# Editing a minibinder against a Shewanella AidA/PixA family protein

Target sequence: MSEVIDVLIEMDLESMPELSQDKANPTKGLNNFIFLRVKDANGVTGQGGAELRIKGEVGDNVRWRSTSLSGNFEKSVVLYNFASQSSQGGEISTPALHGGVKNEKTLTTKIMTPEQGGLPLSTELIATPYNYMESNLEAHGTITYQFSFQVNDSGSGELIGYGTWDPFINIED

Starting binder sequence: RVTARSYDFDYDDADAEAIAVGFRLGDGGSLFHLFVRDGDDPVLVFFEGDNGESDETVRAYLEAAADEAIAYLRSRR

Here is the predicted structure of the unmutated complex.
Amino acid sequence: MSEVIDVLIEMDLESMPELSQDKANPTKGLNNFIFLRVKDANGVTGQGGAELRIKGEVGDNVRWRSTSLSGNFEKSVVLYNFASQSSQGGEISTPALHGGVKNEKTLTTKIMTPEQGGLPLSTELIATPYNYMESNLEAHGTITYQFSFQVNDSGSGELIGYGTWDPFINIED
Amino acid sequence: RVTARSYDFDYDDADAEAIAVGFRLGDGGSLFHLFVRDGDDPVLVFFEGDNGESDETVRAYLEAAADEAIAYLRSRR
Repeated sequence: MSEVIDVLIEMDLESMPELSQDKANPTKGLNNFIFLRVKDANGVTGQGGAELRIKGEVGDNVRWRSTSLSGNFEKSVVLYNFASQSSQGGEISTPALHGGVKNEKTLTTKIMTPEQGGLPLSTELIATPYNYMESNLEAHGTITYQFSFQVNDSGSGELIGYGTWDPFINIED
Repeated sequence: RVTARSYDFDYDDADAEAIAVGFRLGDGGSLFHLFVRDGDDPVLVFFEGDNGESDETVRAYLEAAADEAIAYLRSRR
């Protein structure tokens, strides 16, 4: 039975240096601002960091879900452009984007604020830009991959810039 | 500089998943993101925490938030 592996990609967009305005030449060296997380069962090394190594089995689906620390409320991030290099074999399908800036898939973000002194939690529903990339794990091996990402001001929609980084996947069976 | 911690949750329900990340902000504050999915229906929950909260207290908040998020997603169906 295939599983869905959700990879949270959290970015401290506010602290990033000035980003490239050239979509073909995104800014590198952003690892200190990028935090990746999966369930422990799918994490090999580097949980909470930019070079997280995840693992899955052939037939599993990986969903990369990018967001800023504000939940894309102040600045938003959308993944684009995927590249990979297999070092010990390994194949995945070309990631497909779900959602986007003007996409119909806008996920409702529910903000829960703990009430003073504990539970129950209070909630507020807001709409934010939300999207993810999805791929299937097709063959046993190891993959180094790269995503690029676009950063926009969430209120105005104005382009802020482009960045990139390189994490890892182990595919088992 | 922002630093991150991870929290993991085991749900007995095969369709449910919850993953959380806590961030320590440069001003000393804490921010938590909780991703919850029930089937294909996701919700991202985030909130600020109190400074100095123990991991046990934070985990209790996150577990309660995940339970409420799952209930919310199921109520919309």

All structures and binding outcomes here were computed, not measured.

## F9E and F47W

Versus the starting design, which served as the first template, F9E with F47W was predicted to bind far worse. Binder F47, on strand 4, had rested against target M112 and P114, while loop residue F9 only grazed target K39. The mutant could not be placed reliably, so its contacts were unknown. Tryptophan may have been too large for the site, but the new charge could also have mattered.

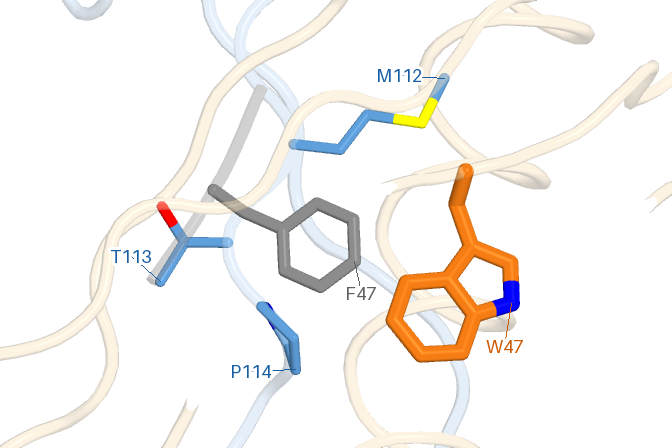
F47W laid onto the template's pose near target M112, T113 and P114, with the old side chain gray, the new one orange and target residues blue. Dashes in these pictures mark polar contacts in a single prediction; the text follows the consensus of the predictions, so the two can differ.

## F35L, A64E and E68R

What F35L, A64E and E68R did to predicted binding was reduce it. On binder strand 3, F35 had covered target D6, L8 and R65, whereas leucine reached only D6. On the helix, E64 touched target L121, and R68 hydrogen-bonded to the L121 backbone and T123. Those gains apparently did not offset the lost aromatic coverage or the cost of putting charges beside a leucine.

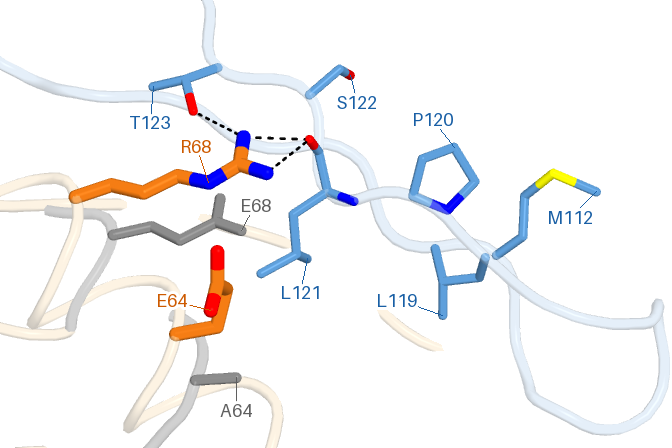
E68R and A64E near target M112, L119, L121 and T123.

## F46I and A64Y

With F46I and A64Y, predicted binding improved over the template. Binder I46 gave up phenylalanine's contact with target S70, kept T109 and I111, and formed backbone hydrogen bonds with K110 and M112. Isoleucine favors extended strands, which may have helped this pairing. On the helix, Y64 lay across target L119, P120 and L121, a nonpolar patch that alanine had scarcely reached. Either edit could have supplied the gain, and both entered the template.

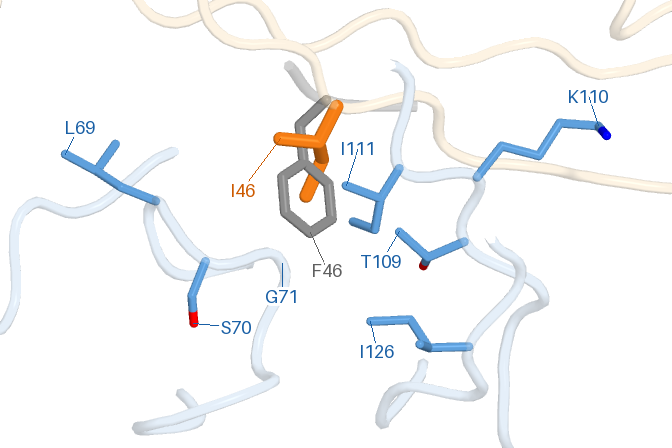
F46I near target S70, T109, K110 and I111.

## Y7V, D38I and G39D

The Y7V, D38I and G39D mutant showed improved predicted binding. Binder Y7 had only brushed target R37, and none of the new residues touched the target consistently. Elsewhere, binder V21 gained contact with target L8, L44 with target R65, and Y64 with target M112, while binder R37 lost some packing against target D6. The edits may have adjusted the binder's shape, but direct contacts did not explain the gain. All three were carried forward.

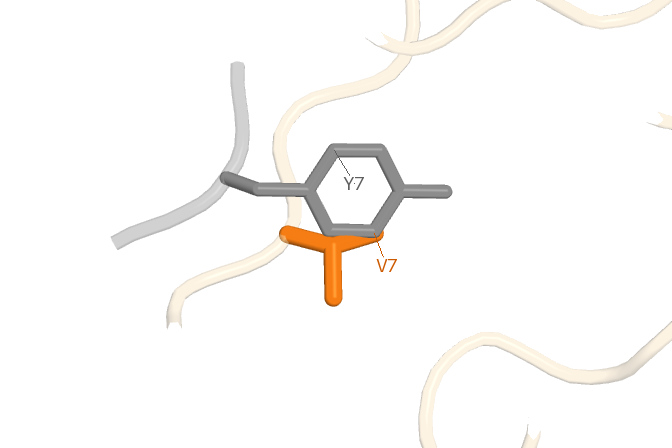
Y7V, with no target residue close enough to be drawn.

## H33R, I46F and Y61V

Looking at H33R, I46F and Y61V, the predicted verdict was strongly unfavorable. Binder H33 had hydrogen-bonded to target E10 and the L69 backbone, I46 had paired with the target strand, and Y61 had covered target P114, G118, L119 and L121. No dependable complex emerged. Arginine could complement E10 in charge but has a different reach from histidine, and valine offers much less surface than tyrosine. The effects could not be separated.

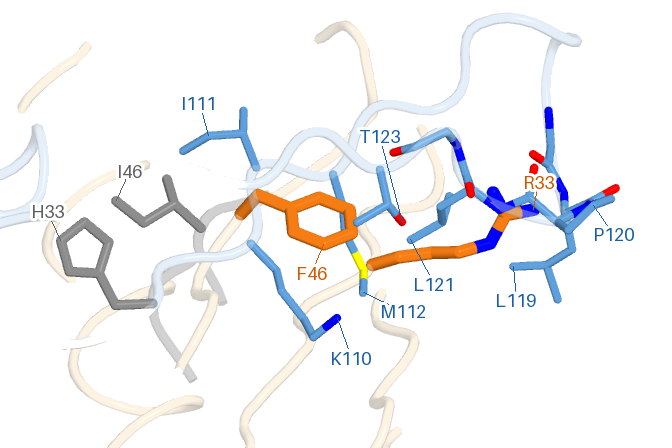
I46F and H33R laid onto the template's pose, with target K110 to M112 and G118 to T123 drawn.

## V21R and F35W

The bottom line on V21R and F35W was much poorer predicted binding. Binder V21, on strand 2, had sat against target L8, E10 and R37, and binder F35 against target D6, L8, R65 and Y130. The mutant's placement was uncertain. Both edits added bulk around target L8, and arginine brought positive charge near target R37, so crowding or repulsion was plausible.

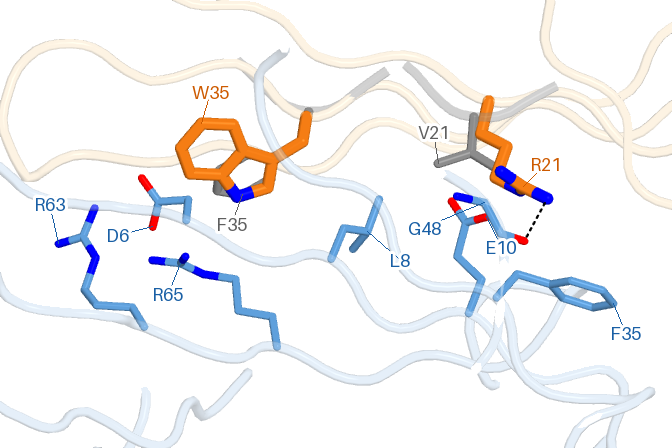
F35W and V21R near target D6, L8, E10 and R65.

## P42N, V43Q and E68Y

Versus the template, P42N, V43Q and E68Y together were predicted to bind far worse. At the start of binder strand 4, P42 had met target L107 and Y130, and V43 had met T108 and K110. Binder E68 had formed a salt bridge with target K110. No trustworthy pose was found, perhaps because amides replaced compact nonpolar side chains while tyrosine removed the charge pairing.

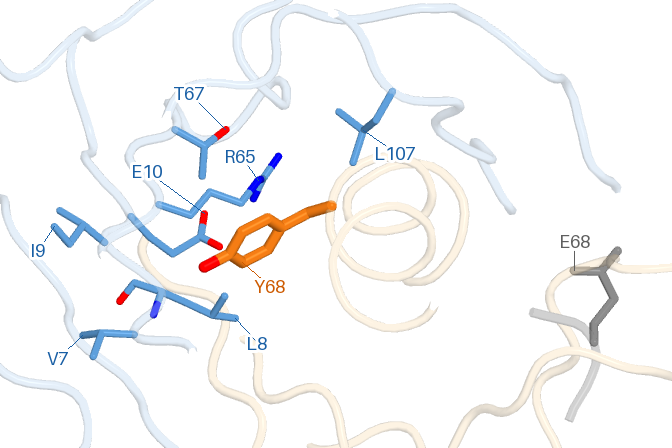
E68Y laid onto the template's pose, with target L8, E10, R65 and L107 among the residues drawn.

## I19Q, G22A and I46F

The predicted effect of I19Q, G22A and I46F was to weaken binding. Binder I19 had nestled among target D6, L8, R37, V38 and K39. Glutamine hydrogen-bonded to the D6 and K39 backbones but lost contact with target R37. Restoring binder F46 kept the backbone bond to target M112 and dropped the one to K110, while position 22 stayed off the interface. The result fitted a preference for isoleucine at 19 and 46 without isolating either.

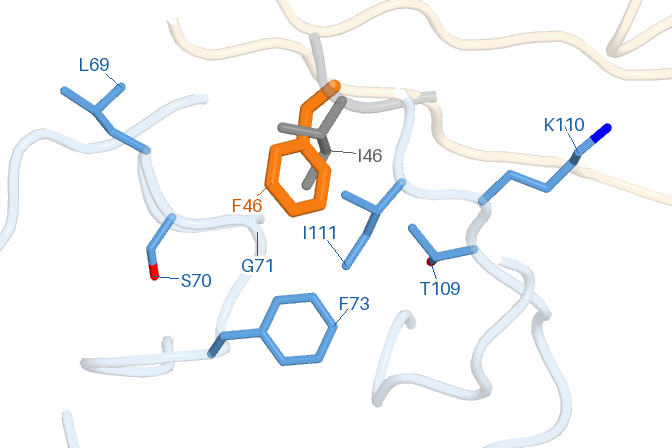
I46F near target S70, T109, K110 and I111.

## A4V, L31F and E68D

With A4V, L31F and E68D, predicted binding held roughly steady. Binder V4 kept alanine's contact with target F35 and added G48, while F31 leaned on target L69 as leucine had. Binder D68, though shorter than glutamate, retained the salt bridge to target K110. Preserving each position's chemistry probably explained the tolerance. The template was unchanged.

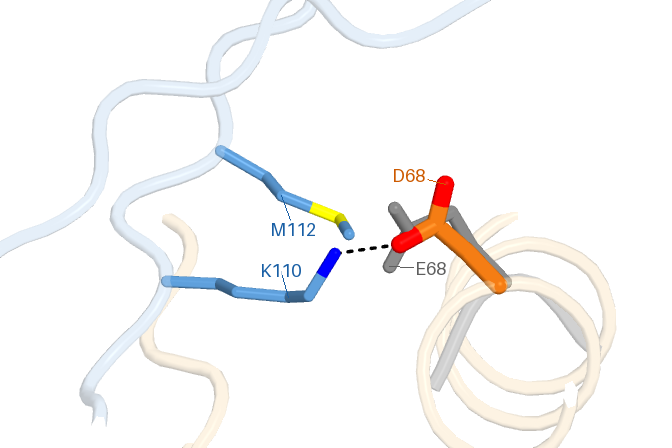
E68D near target K110 and M112.

## R5L, H33Q and L44Q

The R5L, H33Q and L44Q mutant showed greatly reduced predicted binding. Binder R5 had made no lasting contact, but L44 had lain against target R65, L107 and T109, with backbone bonds to T108 and K110. The complex could not be modelled with confidence. Glutamine may have been too polar at 44, or too flexible to reproduce the hydrogen bonds of binder H33 to target E10 and L69.

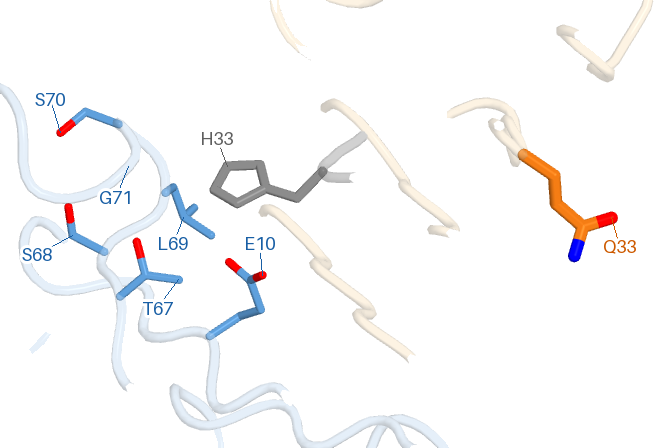
H33Q laid onto the template's pose near target E10 and L69.

## R1G, A4L and Y61F

For R1G, A4L and Y61F, the predicted verdict was sharply negative. Binder R1 had touched target F33, A4 had touched target F35, and Y61 had covered the target loop around L119. No reliable pose resulted. Glycine removed a side chain, and leucine may have overfilled a site that had accepted valine. Y61F removed only a hydroxyl with no observed bond to the target, so the old contacts gave no clear reason to blame it.

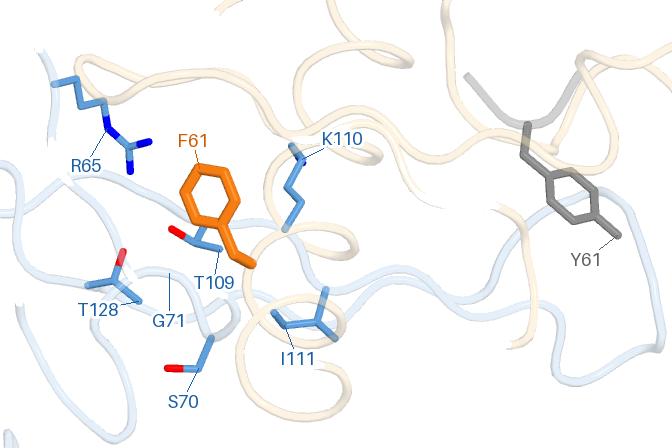
Y61F laid onto the template's pose, with target R65, S70, T109 and I111 among the residues drawn.

## H33S and V43A

The upshot of H33S and V43A was far poorer predicted binding. Both edits shortened interface side chains, and the mutant's position on the target was unresolved. Serine was probably too short to span target E10 and L69 as binder H33 had, and alanine offered less surface to target T108 and K110.

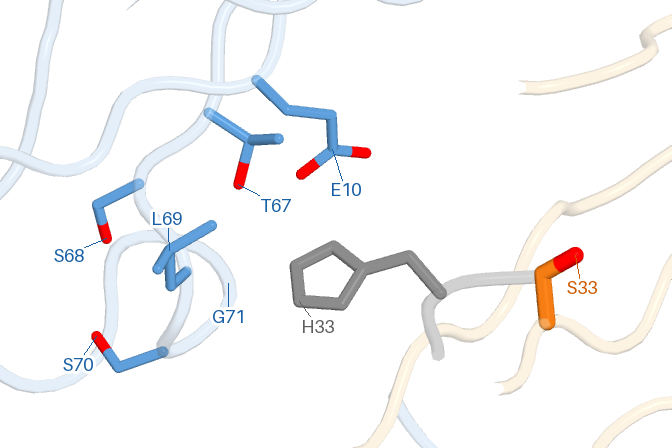
H33S laid onto the template's pose near target E10 and L69.

## R1Y and V43W

Against the template, R1Y with V43W was expected to bind much worse. Large rings replaced the binder residues facing target F33 and the T108 to K110 stretch, and no convincing complex was obtained. Glutamine, alanine and tryptophan at binder position 43 had now all accompanied large losses, suggesting a fit specific to valine, although none was tested alone.

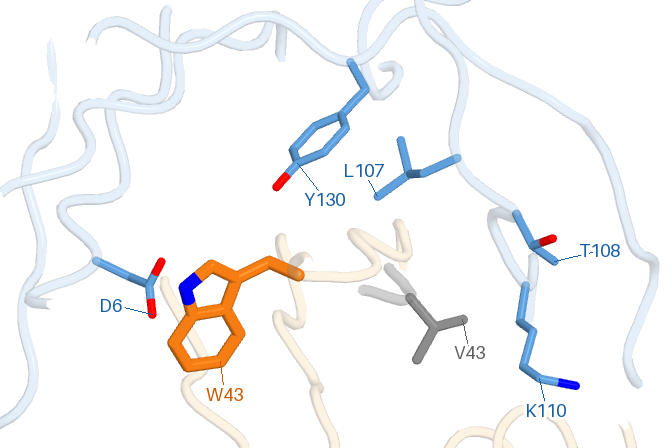
V43W laid onto the template's pose near target L107, T108, K110 and Y130.

## I19H, F35Y and E48D

What I19H, F35Y and E48D did to predicted binding was cut it sharply. Binder H19 retained only target L8 and K39, and Y35 kept L8 and R65 but lost D6 and Y130. Binder D48 lost the backbone hydrogen bond that E48 had made with target M112. Binder L44 also came away from target R65 and T109, suggesting that even modest substitutions had loosened the fit across the sheet.

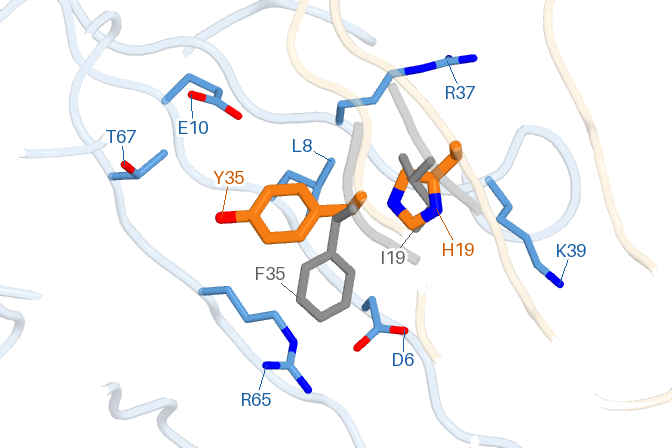
I19H and F35Y near target D6, L8, R37, K39 and R65.

## V21L and E53I

With V21L and E53I, predicted binding stayed about level. Binder L21 kept target E10 and R37 but lost L8. Loop residue E53 had only skimmed target P114, and isoleucine made no persistent contact. Position 21 thus appeared to accept a slightly larger nonpolar residue, without evident benefit. Neither edit was kept.

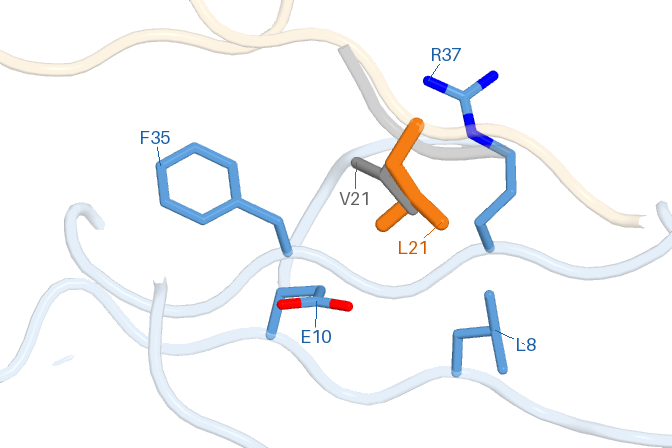
V21L near target L8, E10, F35 and R37.

## R1V and I19A

The R1V and I19A mutant showed much weaker predicted binding. Binder V1 lost target F33, and A19 kept only a glancing contact with target L8. Neighboring binder V21 also lost target L8 and E10. Alanine probably left the site unfilled, although the edit at position 1 may have contributed.

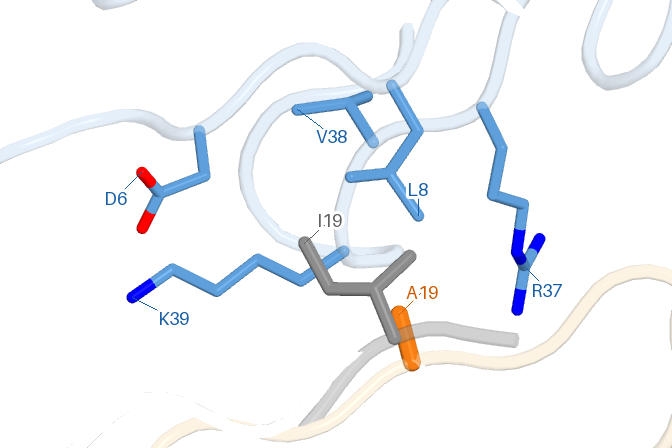
I19A near target D6, L8, R37, V38 and K39.

## The final design

The best design carried Y7V, D38I, G39D, F46I and A64Y. It was predicted to bind far better than the start, with a confidently modelled interface.

Final binder sequence: RVTARSVDFDYDDADAEAIAVGFRLGDGGSLFHLFVRIDDDPVLVIFEGDNGESDETVRAYLEYAADEAIAYLRSRR

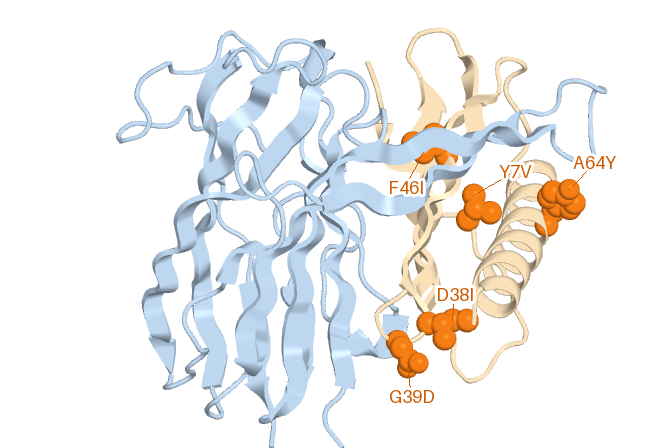
The final complex, with the target pale blue, the binder pale orange and side chains that differ from the start as orange spheres.

## What this target wants

The predictions favored a binder strand that paired through L44, I46 and E48 with the backbone of target T108, K110 and M112, supported by compact nonpolar side chains at binder 42 to 46. Across the sheet, they favored binder I19, V21 and F35 around target L8, and H33 bridging target E10 and L69. On the helix, the preferred arrangement was tyrosines at 61 and 64 over the target patch around L119 and L121, with an acidic residue at 68 facing target K110.

Modest, chemically similar swaps were tolerated at binder 4, 21, 31 and 68. The predictions argued against replacing H33, F35 or V43, shrinking I19, and putting polar residues at 19, 21 or 44. Because edits always came in groups, these preferences for individual positions remained inferences.